# Shaping a minibinder for a DNA repair methyltransferase

The target is methylated-DNA--protein-cysteine methyltransferase from Thermoprotei.

Target sequence: MTLIVWDVEKNVVRKARREDLYEAIYMITQLIPLGRVTSYKNISEILGVNPRLIGQALKNNDKPIIIPCHRVIASNGYLKNYSRGGIVVKKKLLVLEGVIVKGEKVSRKYFIDLKKILS

Starting binder sequence: MIKVYRELKKKLKEKGVKPNAVIPIPEELQKYTGRPIIVLDIKEEDIEKVKKIIDEVYKKLFQ

Backbone model:
């Protein structure tokens, strides 16, 4: 599997660069509805890239309300760090969206499989 | 962008190409390229077939 980019206006096809991967991660993250979550693993499986790259891209997100990186959590349901004030802020944002967080864990019922949206 | 994306997916299906992902990124969400792009995750052996499909979609929608 390989990632290619179609530059629609120029009608150019090229290999994806690191920046294109970041943009794809941000776009996929925007698909997570309010009140739902997904995992680093789910996004990693869609793009065929390491979950560590997903974490790096989300950490570099400079538009945290538009790109809801707080909705990306571990596949075991536990919250991970959030660059905008840590796990406390991440939990508060999820709770405001109607997600029940028990300690630092979110139940499977809030998880969405983004492959089903993208297929 | 929506029309381009839908036509691309339609043509990929008609030609039996099954990408792992097709991800449209409209200009409004761009940080780096500054133009609308579509990212495709495909088998390496399908690249040339996909290029032909893309050219067909482009000609249909922009000519």
């Amino acid at each position: 599997m390989t990632l290619i980019v179609w530059d629609v206006e120029k009608n150019v096809v090229r290999k994806a660069r690191r920046e294109d991967l970041y943009e794809a991660i941000y776009m996929i993250t925007q698909l997570i509805p309010l009140g739902r979550v997904t995992s680093y693993k789910n996004i990693s499986e869609i793009l065929g890239v390491n979950p560590r790259l997903i974490g790096q891209a989300l950490k570099n997100n400079d538009k945290p309300i538009i790109i809801p990186c707080h909705r990306v959590i571990a596949s075991n349901g536990y919250l991970k760090n959030y660059s905008r004030g840590g796990i406390v802020v991440k939990k508060k944002l999820l709770v405001l969206e109607g997600v029940i967080v028990k300690g630092e864990k979110v139940s499977r019922k809030y998880f969405i499989d983004l492959k089903k949206i993208l297929s | 962008m929506i029309k381009v994306y839908r036509e691309l997916k339609k043509k990929l299906k008609e030609k039996g190409v099954k990408p792992n992902a097709v991800i449209p990124i409209p200009e409004e969400l761009q940080k780096y390229t500054g133009r609308p792009i579509i990212v495709l995750d495909i088998k390496e052996e399908d690249i040339e077939k996909v290029k032909k499909i893309i050219d067909e979609v482009y000609k249909k929608l922009f000519q």

Every structure and every effect on binding here is a computer prediction, not a measurement.

## The helices and the paired strand

The first round puts glutamine in place of the binder's Glu28, which has no steady target contact, and leucine in place of Phe62, which rests on target Val8. Would this variant improve on the starting design?

Yes, predicted binding improves, and it becomes the baseline. Gln28 finds no lasting partner, and Leu62 only grazes target Trp6 and Val8, so their own contacts do not explain the gain.

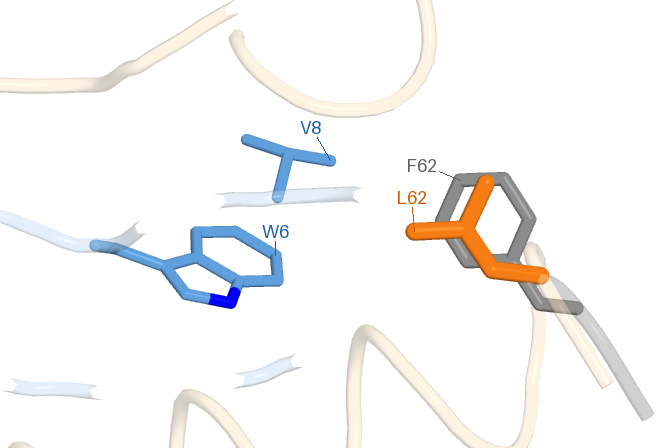
Leucine in place of Phe62 beside target Trp6 and Val8, with the old side chain gray, the new one orange and the target blue. Each close-up shows one of several predicted models, with close polar atoms joined by dashes; the text counts only contacts that most of the models share.

Binder Leu40 and Ile42 form backbone hydrogen bonds with target Ile4 and Thr2, respectively, and both lean on Ile4. How would you characterise binding with tryptophan in place of each?

It is predicted to be severely impaired. Both backbone bonds disappear, and the tryptophans merely brush the target's first three residues. Two large rings probably cannot fit while the strands stay paired.

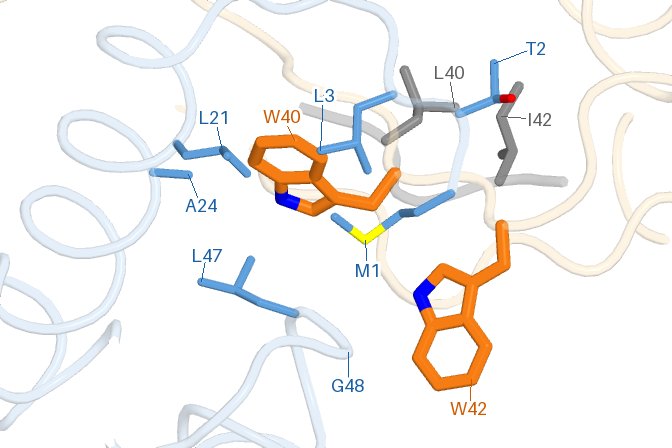
Tryptophans in place of Leu40 and Ile42 near target Met1, Thr2 and Leu3, with the old binder laid onto the new pose.

Binder Asn20 touches target Met1 and hydrogen-bonds to the backbone of Glu45 and Ile46, while binder Ile23 meets target Met27 and Ile28. Does affinity survive tyrosine in place of Asn20 and alanine in place of Ile23?

No, predicted affinity drops steeply, and the binder cannot be placed reliably. Losing a polar anchor and a hydrophobic contact together may be the cause.

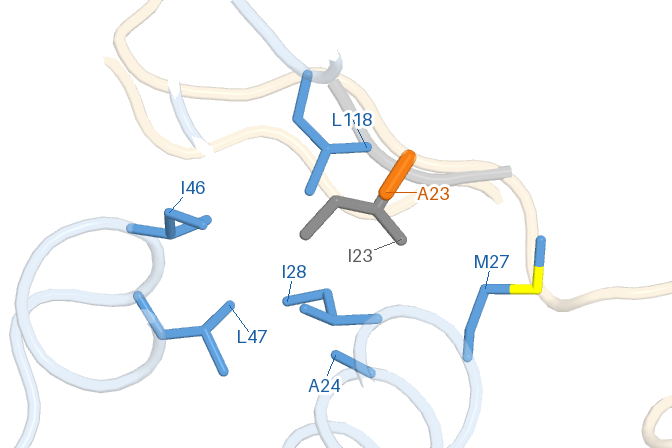
Alanine in place of Ile23, laid onto the earlier pose near target Met27 and Ile28.

Binder Arg35 forms a salt bridge with target Asp7 beside Lys10, and binder Ile54 covers target Trp6 and Val13. What are histidine in place of Arg35 and methionine in place of Ile54 likely to do?

They are expected to diminish binding. His35 still touches target Lys10 but loses the bridge, and Met54 keeps only target Trp6. Either loss could matter.

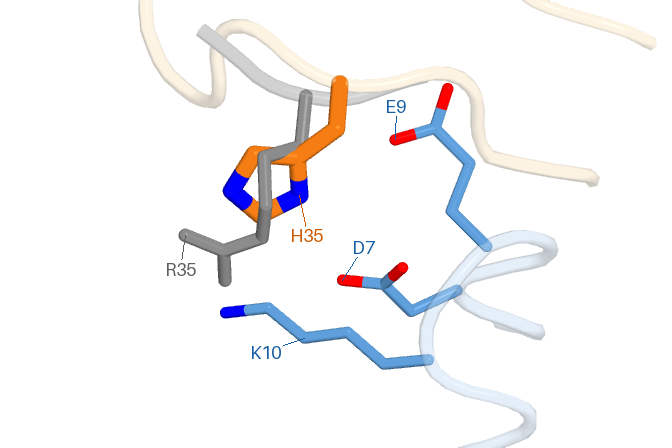
Histidine in place of Arg35 near target Asp7, Glu9 and Lys10.

Take valine in place of Ile23, alanine in place of Leu29, glycine in place of Arg35 and phenylalanine in place of Ile54. Leu29 skims target Glu23, Met27 and Gln30, and the others have the contacts just described. Is this beneficial, detrimental or neutral?

The prediction is detrimental. Val23 adds target Ala24, Phe54 adds target Ile4 and Ala29 stays peripheral, but Gly35 has no steady partner. The lost salt bridge or a floppier loop may outweigh the added packing.

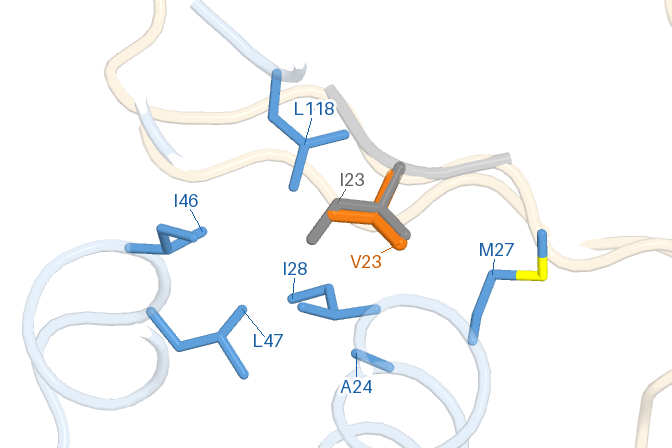
Valine in place of Ile23 near target Ala24, Met27 and Ile28.

## Around target Ile46 and Trp6

Binder Ala21 grazes target Ile46 and Leu118, and binder Glu27 faces the like charge of target Glu9. Binder Asp41 and Lys43 touch target Met1, with Asp41 also reaching target Leu3. What verdict describes serine in place of Ala21, arginine in place of Glu27, leucine in place of Asp41 and arginine in place of Lys43?

Improvement is the prediction, and all four join the baseline. Ser21 hydrogen-bonds to the backbone of target Ile46, Arg27 pairs with target Glu9, and Arg43 stays on target Met1. Leu41 spreads across target Met1, Thr2, Leu3 and Leu47. Better charge matching, hydrogen bonding and hydrophobic coverage could all contribute.

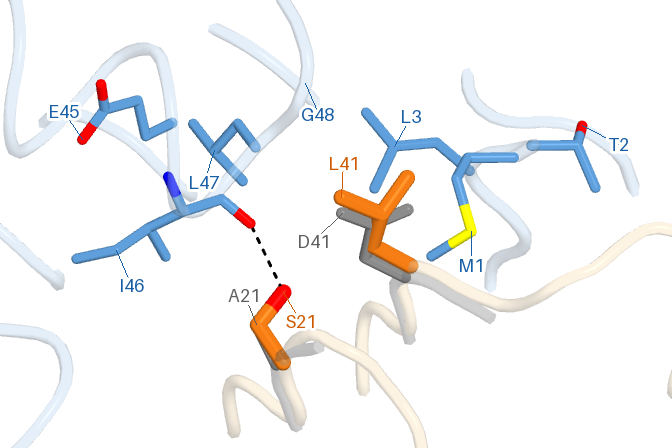
Leucine in place of Asp41 and serine in place of Ala21 near target Met1, Leu3, Ile46 and Leu47.

Binder Leu8 lies against target Trp6, and binder Leu40 against target Ile4. Would lysine in place of Leu8 and glycine in place of Leu40 improve the baseline?

No, the model predicts a large setback. Lys8 makes no stable contact, and Gly40 keeps its backbone bond to target Ile4 but loses the packing. This suggests that strand pairing needs hydrophobic side chains around it.

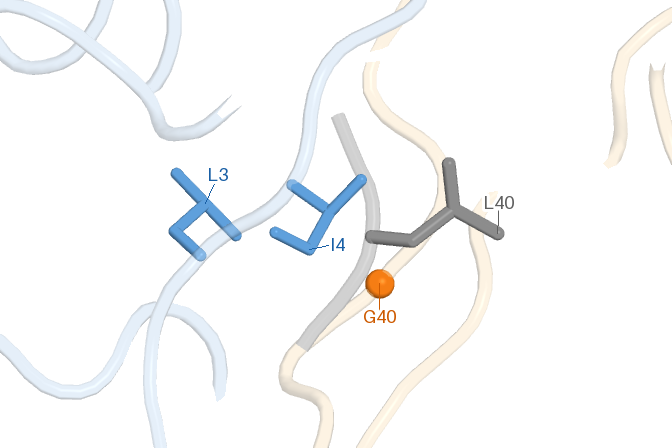
Glycine in place of Leu40 beside target Leu3 and Ile4.

Binder Tyr5 lightly touches target Leu118, while binder Ile54 still covers target Trp6 and Val13. How does binding fare with leucine in place of Tyr5 and tyrosine in place of Ile54?

Computed binding is impaired. Leu5 loses contact, and although Tyr54 adds target Ile4, binder Leu40 and Leu8 stop packing against target Ile4 and Trp6. The ring may crowd out its neighbours.

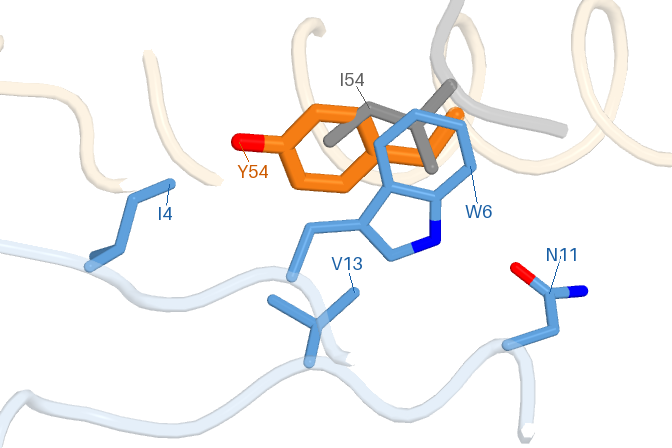
Tyrosine in place of Ile54 among target Ile4, Trp6 and Val13.

## Target Glu23, Gln30 and the strand edge

Binder Leu29 rests on target Met27 and Gln30. Binder Pro36 touches target Glu9 and shares a backbone bond with target Val8. Is affinity unchanged with histidine in place of Leu29 and lysine in place of Pro36?

No, predicted affinity increases, and both enter the baseline. His29 keeps the packing and hydrogen-bonds to target Glu23 and Gln30. Lys36 retains the backbone bond and takes over the salt bridge to target Glu9 from binder Arg27. Both seem suited to their polar neighbours, though neither is tested alone.

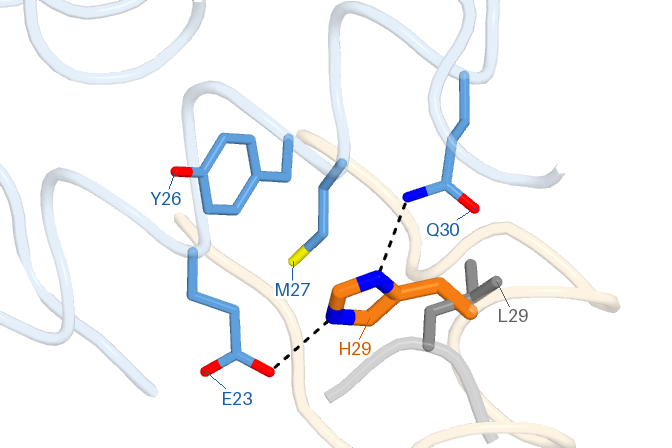
Histidine in place of Leu29 near target Glu23, Met27 and Gln30.

Binder Ile42 pairs with target Thr2 and leans on Ile4, while binder Leu62 just reaches target Val8. What should we expect from arginine in place of Ile42 and aspartate in place of Leu62?

Binding is predicted to diminish sharply. The binder shifts, Arg42 only brushes target Met1, and Asp62 holds nothing. Unfastening the end of the paired strand is a plausible cause.

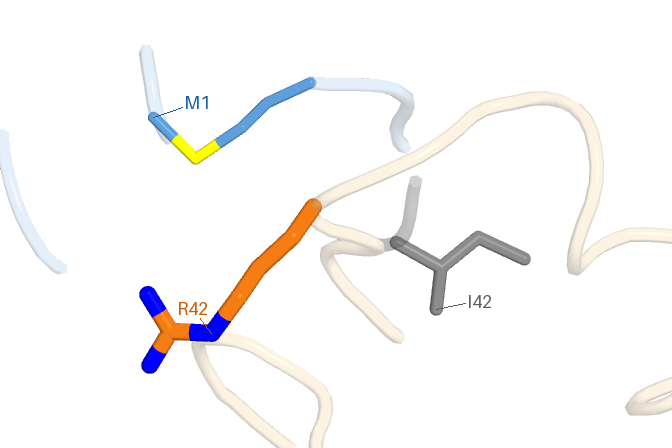
Arginine in place of Ile42 near target Met1, with the old binder laid onto the new pose.

Binder Lys9 bonds to the backbone of target Leu118, and binder Gln28 skims target Gln30 and Ile66. Binder Val57 and Tyr58 contact target Trp6, with Tyr58 also meeting target Asn11. Is it beneficial, detrimental or neutral to put tyrosine in place of Lys9, histidine in place of Gln28, leucine in place of Val57 and serine in place of Tyr58?

It is computed to be detrimental. His28 remains marginal and Leu57 keeps target Trp6. Ser58 hydrogen-bonds to target Asn11 but leaves Trp6, and Tyr9 loses the bond to target Leu118. Those losses may explain the decline.

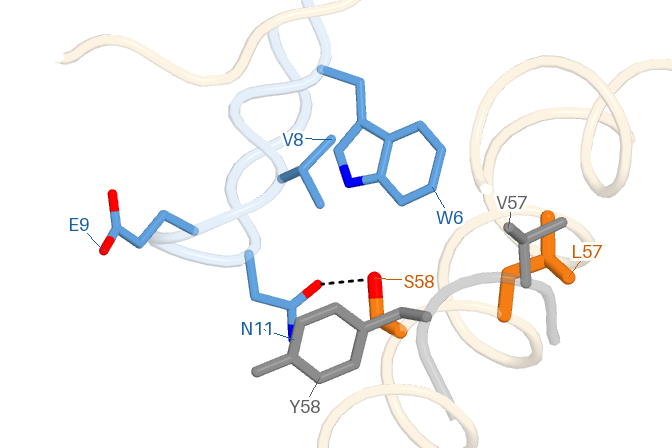
Serine in place of Tyr58 and leucine in place of Val57 near target Trp6 and Asn11.

Now put leucine in place of Lys9, proline in place of Leu40, valine in place of Ile47 and isoleucine in place of Tyr58. The old residues meet target Leu118, Ile4, Thr2, and Trp6 with Asn11, respectively. What follows?

Decline is predicted, and a steep one. The pose shifts and Leu9 loses contact. Val47 moves to target Ile4 and Lys15, and Ile58 keeps only target Trp6. Pro40 touches target Leu3 and Leu47 but loses the backbone bond, probably because proline has no amide hydrogen to donate.

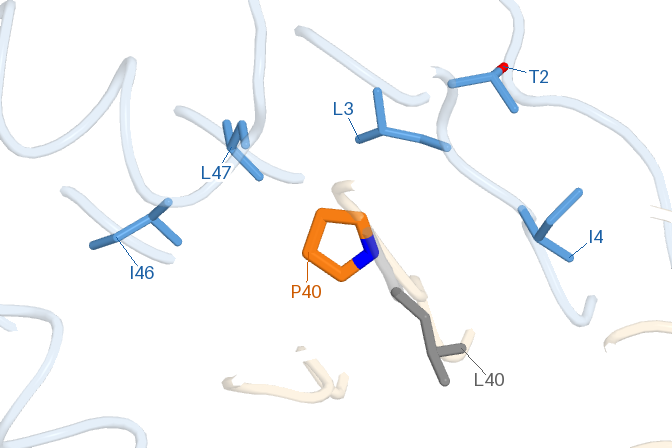
Proline in place of Leu40 near target Leu3, Ile4 and Leu47.

## The binder's strands and connecting loops

In the current baseline, Val4 touches target Trp6, Gln28 skims target Gln30 and Ile66, and Arg35 now bridges to target Glu23 near Arg14. Binder Leu41 spans the target's first three residues, Leu47 and Gly48. Would we gain from threonine in place of Val4, asparagine in place of Gln28, lysine in place of Arg35 and alanine in place of Leu41?

No, the predicted move is sideways, and the baseline stays. Thr4 adds target Val8, Asn28 remains marginal, and Ala41 retains only target Leu47. Lys35 keeps the bridge without the nearby like charge, so small gains and losses may cancel.

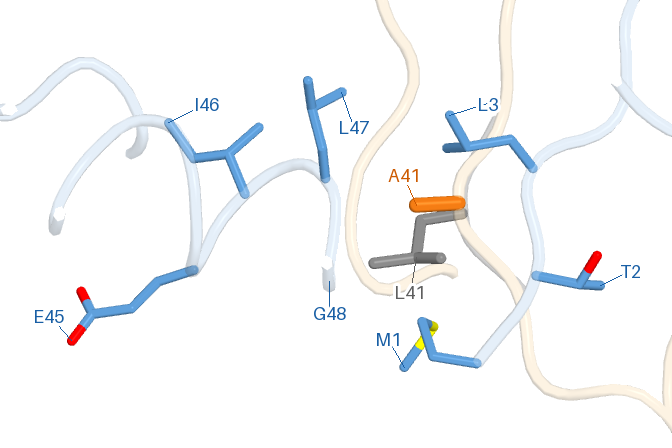
Alanine in place of Leu41 near target Met1, Leu3 and Leu47.

Binder Asn20 touches target Met1 and bonds to the backbone of Glu45, whereas binder Thr33 has no regular partner. How would you characterise phenylalanine in place of Asn20 with aspartate in place of Thr33?

Modelled binding is impaired. Neither newcomer holds the target. Phenylalanine's side chain cannot replace asparagine's hydrogen bond, a likely cost, although the new charge may also matter.

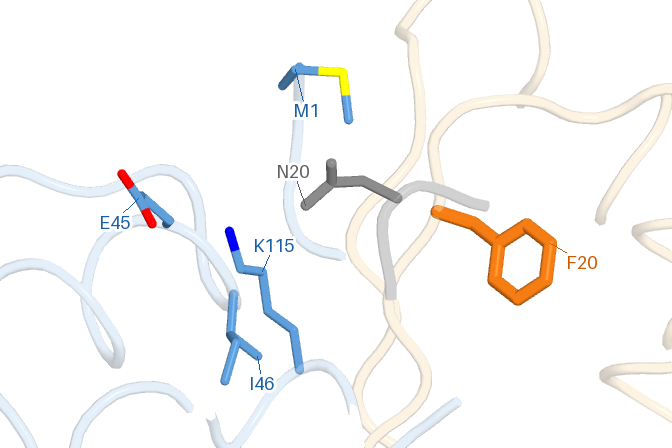
Phenylalanine in place of Asn20 near target Met1, Glu45 and Ile46.

Binder Ile38 and Ile42 pair with target Trp6 and Thr2. Binder Val39 meets target Leu3 and Met27, and binder Ile47 touches target Thr2. Is affinity intact with tyrosines in place of Ile38 and Ile42, methionine in place of Val39 and serine in place of Ile47?

No, predicted affinity drops. Both tyrosines preserve the backbone bonds, and Met39 reaches further along the target helix, to Asp20, Glu23 and Ala24. Ser47 scarcely meets target Thr2, but the contacts offer no clear explanation.

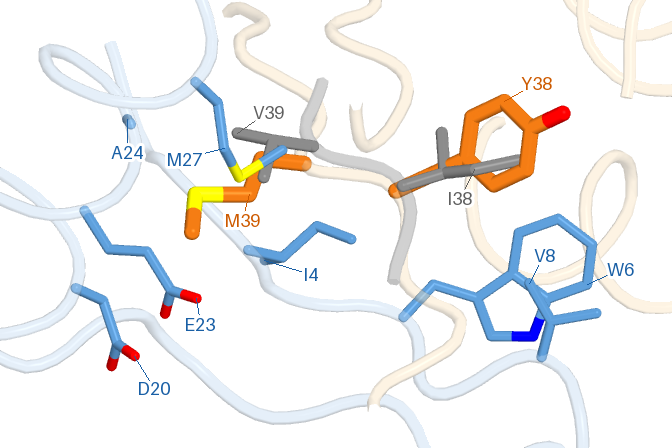
Methionine in place of Val39 and tyrosine in place of Ile38 near target Trp6, Val8, Glu23 and Met27.

Return to binder Arg35, paired with target Glu23, and binder Leu41, spread between target Met1 and Leu47. What is likely with only lysine in place of Arg35 and alanine in place of Leu41?

Essentially nothing is predicted to happen to binding, so neither is kept. Lys35 again preserves the bridge, and Ala41 holds only target Leu47. Leucine's wider reach appears dispensable in this setting.

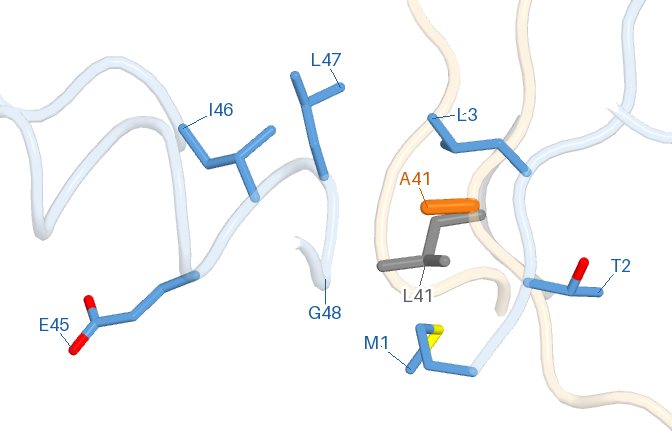
Alanine in place of Leu41 beside target Thr2, Leu3 and Leu47.

Suppose lysine in place of Arg35, that same partner of target Glu23, comes with isoleucine in place of Val39, which contacts target Leu3 and Met27. Is that beneficial, detrimental or neutral?

The prediction is neutral, leaving the baseline as it is. The salt bridge persists, and Ile39 adds target Ala24. Both changes probably preserve the chemistry that matters.

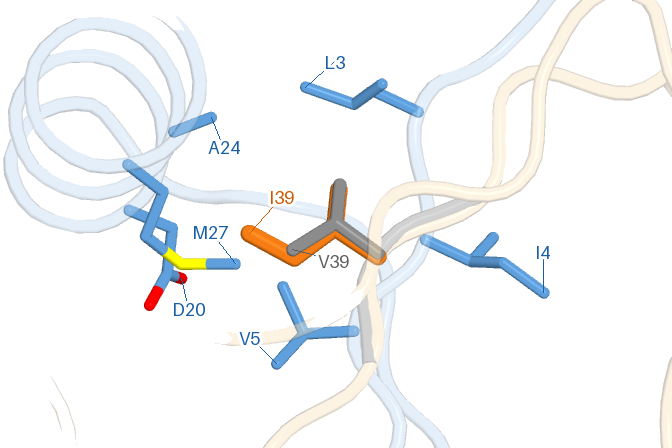
Isoleucine in place of Val39 near target Leu3, Ala24 and Met27.

Binder Leu8 and Lys51 rest on target Trp6 and Val13, respectively. Binder Gly34 grazes target Glu9, and binder Ile42 holds target Thr2 and Ile4. Which word fits histidine in place of Leu8, arginine in place of Gly34, threonine in place of Ile42 and valine in place of Lys51?

Decline fits, and the predicted fall is large. No dependable pose emerges, so new contacts cannot be read. More polar side chains at binder positions 8 and 42 may undermine two hydrophobic contacts at once.

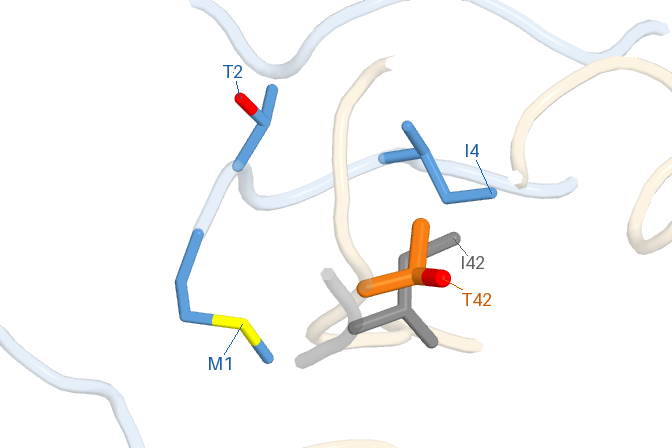
Threonine in place of Ile42 near target Met1, Thr2 and Ile4.

## The whole interface

The best design comes from the ninth round and is predicted to bind far better than the start, with a confidently modelled interface. It carries Ser21, Arg27, Gln28, His29, Lys36, Leu41, Arg43 and Leu62.

Final binder sequence: MIKVYRELKKKLKEKGVKPNSVIPIPRQHQKYTGRKIIVLLIREEDIEKVKKIIDEVYKKLLQ

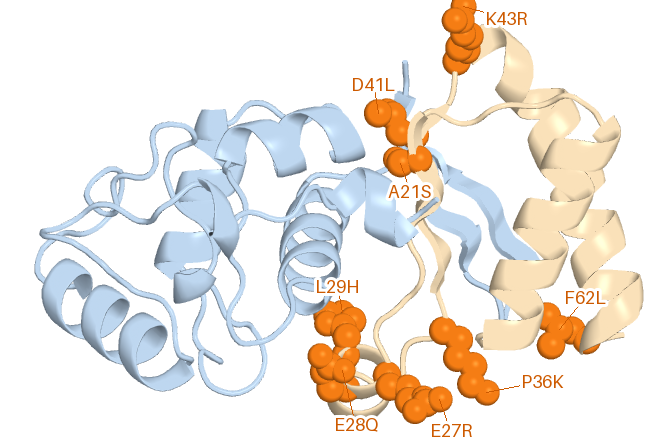
The final complex, with the target pale blue, the binder pale orange and the side chains that differ from the start as orange spheres.

What does this target want from a binder? The predictions favor a strand whose Lys36, Ile38, Leu40 and Ile42 pair with target Val8, Trp6, Ile4 and Thr2, with medium-sized aliphatic side chains at binder positions 38, 40 and 42. They also favor hydrophobic cover for target Trp6 from binder Leu8, Ile54, Val57 and Tyr58, and for target Ile28 from binder Ile23.

Around that core, they favor hydrogen-bonding side chains at binder positions 20, 21 and 29, and positive charges facing target Glu9 and Glu23. Lysine at binder position 35 is tolerated alongside isoleucine at 39 or alanine at 41.

The warnings all come from combined changes, but the predictions disfavor tryptophan, glycine or proline at binder position 40, polar replacements at 8 and 42, aromatic rings at 20, and longer or bulkier side chains at 54. Added contacts alone do not reliably improve predicted binding.